# Nanobody substitutions against a Methylosinus peptidase YpeB-like protein

A valine on a β-strand stood out in the binding site of this target, a peptidase YpeB-like protein from an unclassified Methylosinus, possibly a single domain of it. All three CDR loops of the starting nanobody touched that residue. Every structure and binding effect described here was predicted, and none was measured.

Target sequence: MGAGDAFAVEERLRREDHDVARAALERGEILPLEKILARVRESVRGDVVGVELERDRGAWIYEIKIIGPGSAMIEARVDAQTGKIVRRGD

Starting nanobody: QVQLQESGGGLVQPGGSLRLSCAASGSISSDSPLGWYRQAPGKQRELVAAIIGSGRTGYADSVKGRFTISRDNAKNTVYLQMNSLKPEDTAVYYCTAFDLVDLRRYWGQGTQVTVSS

Computed backbone of the complex, before any changes:
């Protein structure tokens, strides 16, 4: 498992996280993405260009990349259990 | 299945320009966002530019005004015009596509851009 091969490592982590995330969704531990996106749309105007689900210290976080006003790239992080947008210091 | 292949990287002097191209093969919806990430040594990969089906574009603050993303839907090709290049733009640049249906990001193999005198 080569940490220096960023493409292979990232793809592998996403596959493993996807399987774990699917199980979490089936158990009701995280909200479906549709519900998350609806809540983000209420708070952030723009077009979604990417969604990642990551595990951060035991918590599931949706990381959502958005093209906002003025061609700005915006990132919204959302607690997957509660649907609350987590403040970012970017 | 989506495959992405970048070209156009290389060595360029500060202030110079390069144009990256990315040919996509396989089934890509015209609605799928396309974009470019980059990763410099010792740094996290960052999304620098994206374009969606409507033609709207987005840029990271660090490249806005210097980089322009465009696409040719007939050729399934996305371009990144990079002007006024700086040493801090040195990185491996990855073409990406995000499939909105399966929520999966596809990656190219990357092309090296080196900005050095």

Numbering is sequential along each chain and follows no antibody scheme. Residues belong to the binder unless marked as the target's. Each mutant was compared with the parent sequence, meaning the best design at that point.

## 1. Thr57Val and Phe98Leu

Judged against the parent sequence, Thr57Val with Phe98Leu diminished predicted binding. Val57 kept the backbone hydrogen bond to target Ser71. In CDR3, Phe98 had covered target Val49, Gly50 and Val51, but the smaller leucine missed the first of these, a plausible cost. Framework Arg45 also lost its salt bridge to target Glu10.

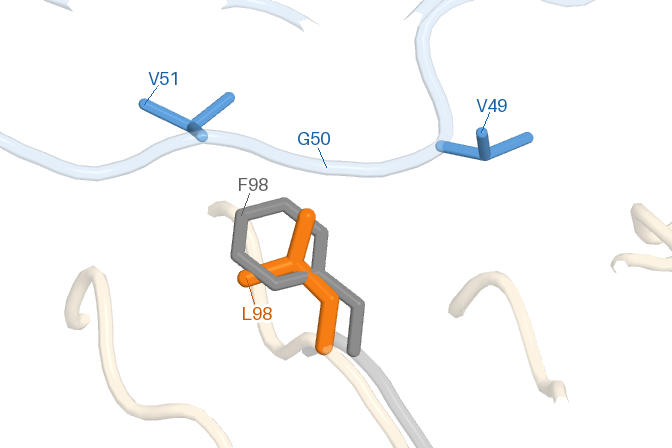
Phe98Leu beside target Val49, Gly50 and Val51, with the old side chain gray, the new one orange and target residues blue. Only one of the repeated predictions is pictured each time, with dashes for its possible hydrogen bonds; some don't hold up in repeat predictions, and the text doesn't count them.

## 2. Thr57Ile and Arg104Asn

With Thr57Ile and Arg104Asn, modelled binding deteriorated. Ile57 preserved the backbone bond to target Ser71. Asn104 removed a positive charge near target Arg15 but found no lasting partner, and Trp107 lost contact with target Phe7. Relieving that repulsion was apparently not enough.

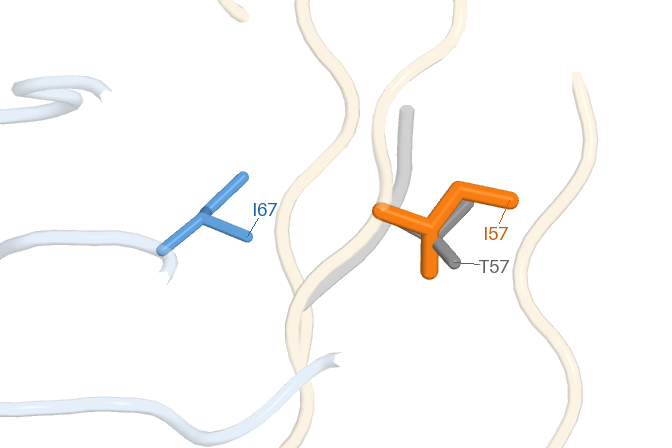
Thr57Ile near target Ile67, with the old binder superposed on the new pose.

## 3. Tyr59Lys and Phe98Tyr

The Tyr59Lys and Phe98Tyr mutant's predicted affinity sank below that of the parent sequence. Tyr59 had paired backbone to backbone with target Ser71 and Met73, which lysine only grazed. Tyr98 gained a hydrogen bond to the backbone of target Val51 but stopped packing against target Val49. Either loss could have mattered.

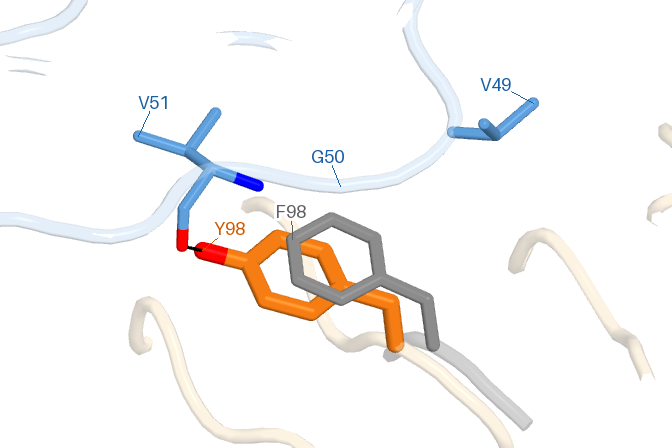
Phe98Tyr beside target Val49, Gly50 and Val51.

## 4. Ile52Lys, Gly58Asn and Arg105Gln

As for Ile52Lys, Gly58Asn and Arg105Gln, the binder ended up with far worse predicted binding. Previously, Ile52 had rested against target Asp47, Gly58 had skimmed target Ile67, Ser71 and Met73, and Arg105 had formed a salt bridge with target Glu52. No reliable pose emerged, so the cause could not be traced.

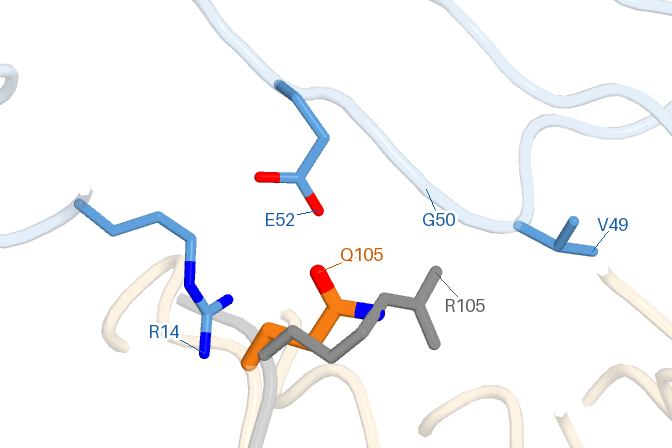
Arg105Gln overlaid on the earlier pose, near target Arg14, Val49, Gly50 and Glu52.

## 5. Arg56His and Arg105Tyr

Following Arg56His and Arg105Tyr, the nanobody was predicted to bind about as strongly as before. The arginines' salt bridges to target Asp47 and Glu52 disappeared, along with their hydrogen bonds to the target backbone. His56 made only glancing contact, while Tyr105 lay against target Gly50. That packing may have offset the losses, and the parent sequence was retained.

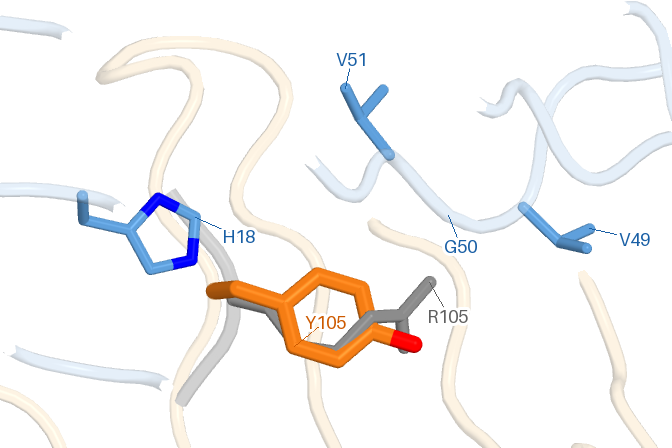
Arg105Tyr near target His18, Val49, Gly50 and Val51, with the old binder superposed on the new pose.

## 6. Gly53Tyr and Arg105Gln

Gly53Tyr with Arg105Gln was a predicted gain for binding, and both were carried forward. Position 53 had no stable target contact before or after. Gln105 traded arginine's bonds to target Glu52 and Val49 for packing against target Gly50 and a hydrogen bond to the backbone of target Val51. A neutral amide may suit this exposed backbone, although neither substitution was tested alone.

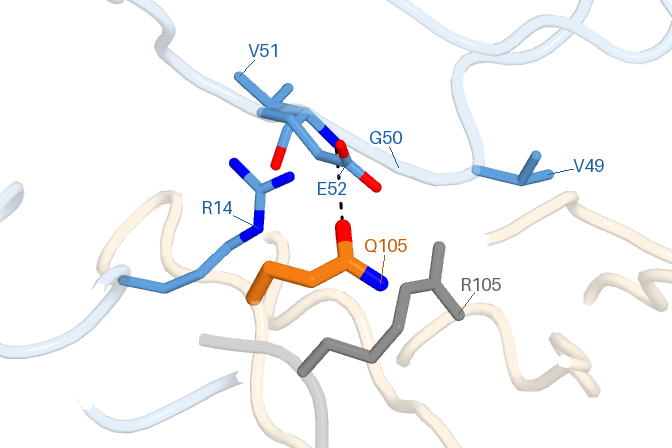
Arg105Gln beside target Arg14 and Val49 through Glu52.

## 7. Ile52Phe, Arg56Leu and Tyr106Glu

Against the new parent sequence, Ile52Phe, Arg56Leu and Tyr106Glu greatly diminished predicted binding, leaving no dependable pose. Leucine could not supply Arg56's salt bridge to target Asp47 or its hydrogen bond to target Ile67. Phe52 may also have crowded the aspartate that Ile52 had touched. Tyr106 had made no lasting contact.

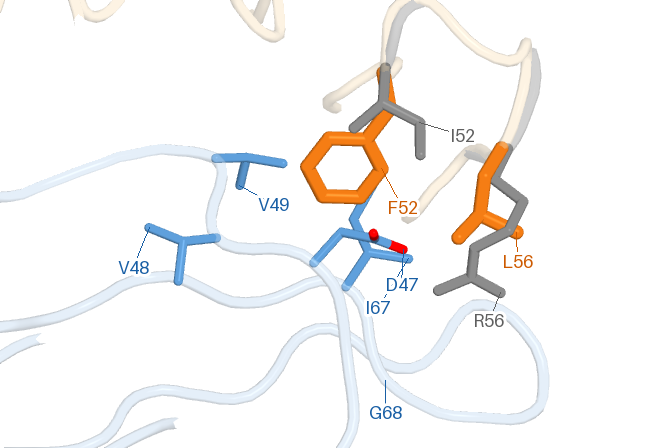
Ile52Phe and Arg56Leu overlaid on the earlier pose, near target Asp47, Val49, Ile67 and Gly68.

## 8. Gly58Phe and Tyr59Trp

With Gly58Phe and Tyr59Trp, computed binding deteriorated sharply, and the binder could not be placed reliably. Gly58 had lain close to target Ile67 and Met73, next to Tyr59's backbone bond with target Ser71. Two bulky rings may have prevented that close approach.

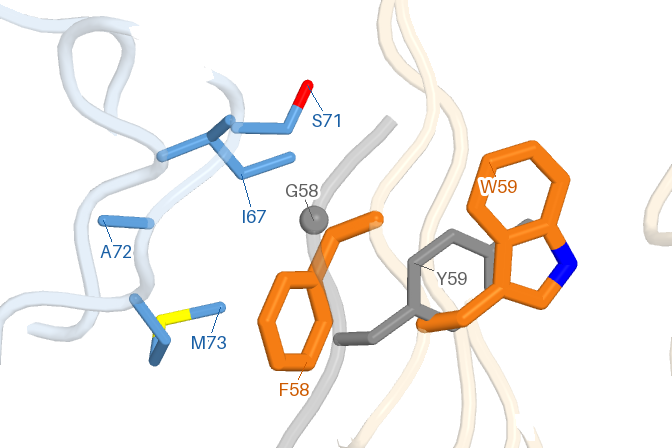
Gly58Phe and Tyr59Trp with target Ile67, Ser71, Ala72 and Met73.

## 9. Ala50Leu and Arg56Leu

The Ala50Leu and Arg56Leu mutant's predicted affinity fell far below that of the parent sequence, with no convincing pose. Ala50's methyl group had nestled against target Val49 and Ile67, where leucine may not fit. Leu56 again removed the charge facing target Asp47, though mutant 5 had tolerated losing that salt bridge.

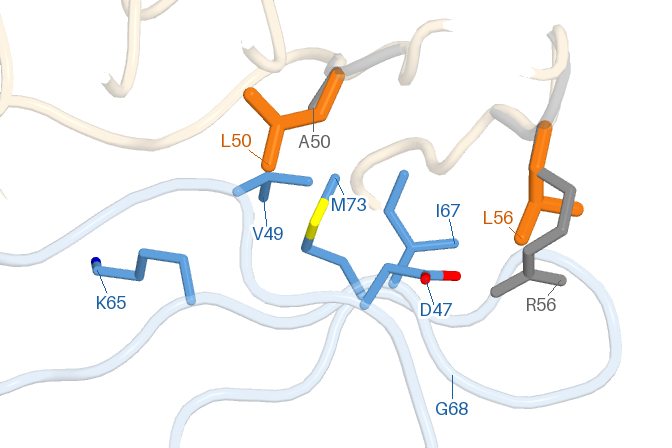
Ala50Leu and Arg56Leu overlaid on the earlier pose, near target Asp47, Val49, Ile67 and Met73.

## 10. Thr57Ala and Gly58Ala

As for Thr57Ala and Gly58Ala, the binder ended up with better predicted binding, and both were kept. The pose shifted, and Ala58 packed against target Ile67 and Met73, which glycine had only brushed. Arg56 also settled against target Ile67. The added nonpolar contact seemingly outweighed losing the backbone bonds from positions 57 and 59 to target Ser71.

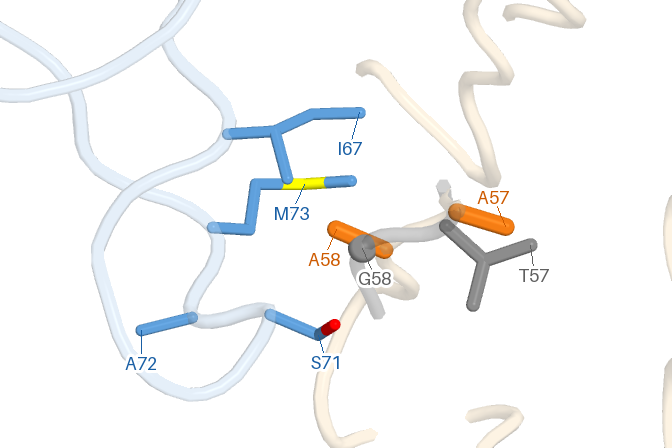
Thr57Ala and Gly58Ala beside target Ile67, Ser71, Ala72 and Met73.

## 11. Leu100Asn and Leu103Ser

Following Leu100Asn and Leu103Ser, the nanobody was predicted to bind far more weakly. Leu103 had leaned on target Glu34 and Leu37, in a helix that the small, polar serine scarcely reached. Asn100 lost a faint contact with target Val48. The pose moved and Arg56 released target Ile67, suggesting that nonpolar CDR3 contacts had helped seat the whole binder.

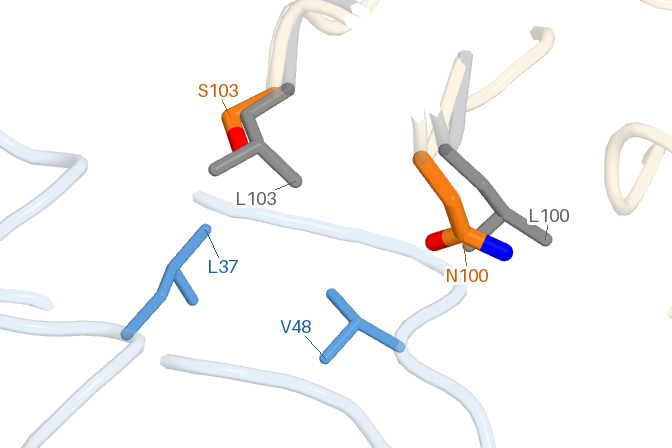
Leu100Asn and Leu103Ser near target Leu37 and Val48, with the old binder superposed on the new pose.

## 12. Ala57Asp, Leu103Phe and Gln105Arg

Ala57Asp, Leu103Phe and Gln105Arg together were a large predicted loss for binding and gave no trustworthy pose. Asp57 may have put a charge too near target Ile67, and Phe103 may have been too bulky beside target Leu37. Arg105 replaced the amide bonded to target Val51, but the starting design had accommodated that arginine.

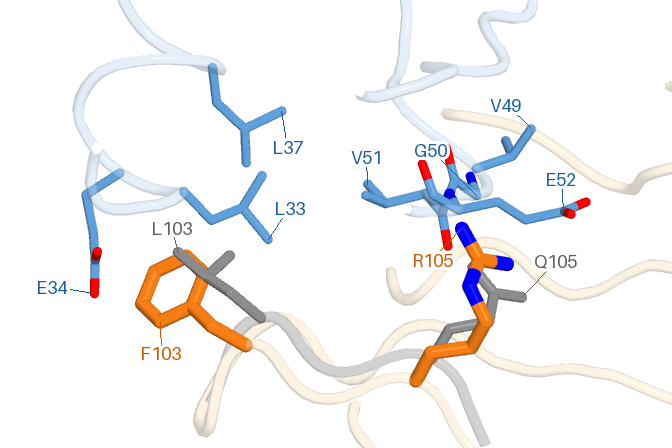
Leu103Phe and Gln105Arg overlaid on the earlier pose, near target Leu33, Glu34, Leu37, Val51 and Glu52.

## 13. Ala58Asn and Phe98Trp

Judged against the parent sequence, Ala58Asn with Phe98Trp conferred much poorer predicted binding, and the pose was unresolved. Ala58 had fitted against target Ile67 and Met73, and Phe98 along target Val48 through Val51. Both replacements were larger and more polar, so either could have disrupted the fit.

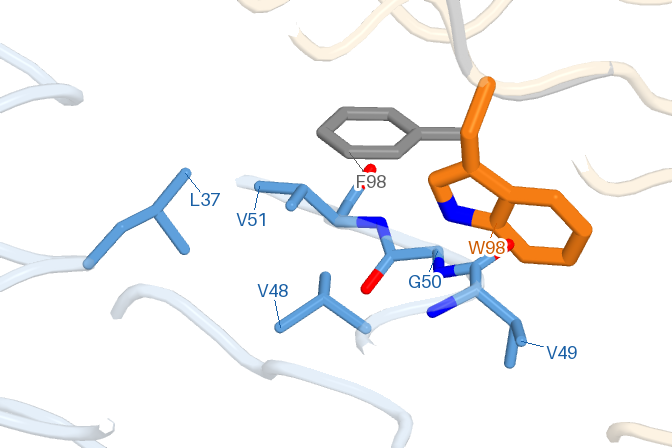
Phe98Trp overlaid on the earlier pose, near target Leu37 and Val48 through Val51.

## 14. Ser32Ala, Asp102Thr and Arg104Ile

With Ser32Ala, Asp102Thr and Arg104Ile, modelled binding improved, and all three entered the parent sequence. None of the old residues had held a stable target contact, and only Ile104 gained one, against target His18. Elsewhere, Arg45 formed a salt bridge with target Asp17 and Leu103 regained target Leu33. Nonpolar packing on the histidine ring plausibly helped, but its share was not isolated.

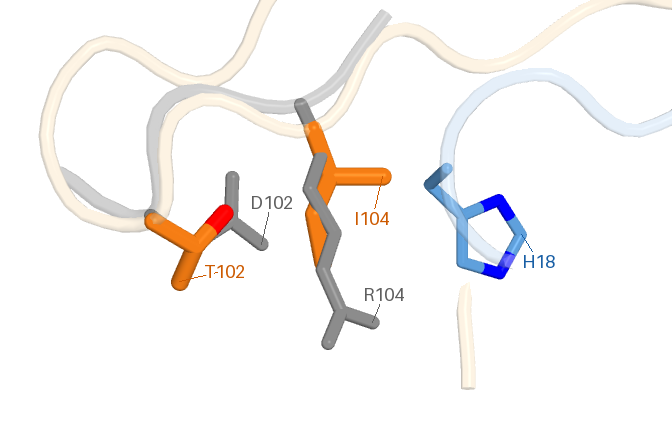
Asp102Thr and Arg104Ile with target His18.

## 15. Ala57Thr and Ala58Asn

The Ala57Thr and Ala58Asn mutant's predicted affinity dropped far below that of the parent sequence. Both new residues hydrogen-bonded to target Ser71, and Asn58 kept alanine's contacts with target Ile67 and Met73. However, Arg56 lost its bond to target Ile67, and Arg45 its salt bridge to target Asp17. Since earlier parent sequences had carried Thr57, the polar Asn58 on a nonpolar patch seemed the likelier cause.

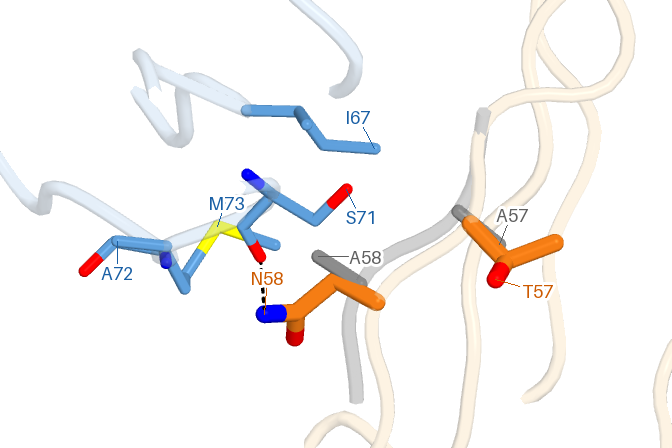
Ala57Thr and Ala58Asn beside target Ile67, Ser71, Ala72 and Met73.

## 16. Pro33Trp, Ile52Gln and Ala57Val

As for Pro33Trp, Ile52Gln and Ala57Val, predicted binding ended up far worse. In CDR1, Trp33 kept proline's contact with target Val49 and also reached target Asp47 and Ile67, while Val57 bonded to target Ser71 through its backbone. Yet Gln52 hardly met target Asp47, and Ala50 came off target Val49. The large indole may have displaced its neighbours.

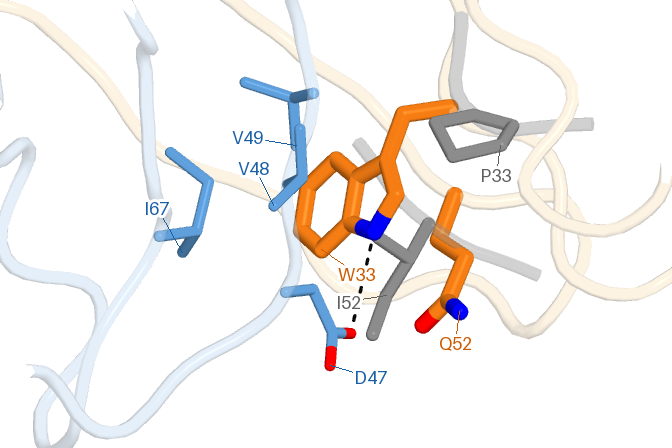
Pro33Trp and Ile52Gln beside target Asp47, Val48, Val49 and Ile67.

## What the predictions favored

Mutant 14 was the best design, with far better predicted binding than the start and a confidently modelled interface. It carried Ser32Ala, Gly53Tyr, Thr57Ala, Gly58Ala, Asp102Thr, Arg104Ile and Arg105Gln.

Final nanobody: QVQLQESGGGLVQPGGSLRLSCAASGSISSDAPLGWYRQAPGKQRELVAAIIYSGRAAYADSVKGRFTISRDNAKNTVYLQMNSLKPEDTAVYYCTAFDLVTLIQYWGQGTQVTVSS

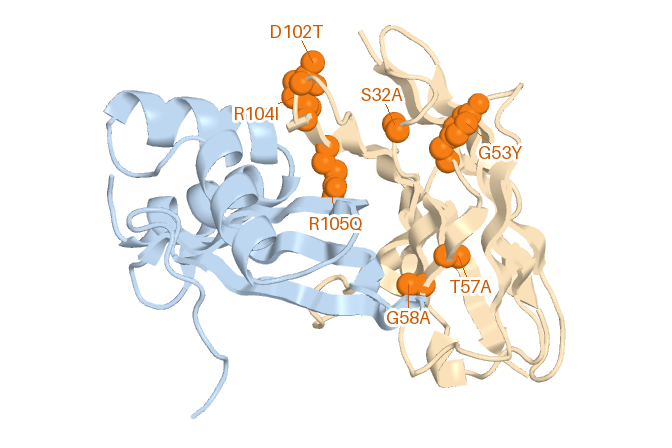
The final complex, with the target pale blue, the binder pale orange and side chains that differ from the start as orange spheres.

Because substitutions always came in groups, the preferences at single positions remained inferences. The predictions favored close nonpolar packing around target Val49, supplied by compact Pro33 and Ala50 and the Phe98 ring. Ala58 suited target Ile67 and Met73, with framework Leu47 alongside, while aliphatic Leu103 and Ile104 met the target's helices. Polar contacts completed the interface: Arg56 paired with target Asp47, against which Ile52 also packed, Arg45 paired with target Asp17 and Glu52, and Gln105 bonded to the backbone of target Val51.

The predictions disfavored mutants with more bulk at positions 33 or 50, residues larger than alanine at 58, or replacements for Ile52, Phe98 or Leu103. Extra hydrogen bonds did not appear to compensate for disturbing that close fit.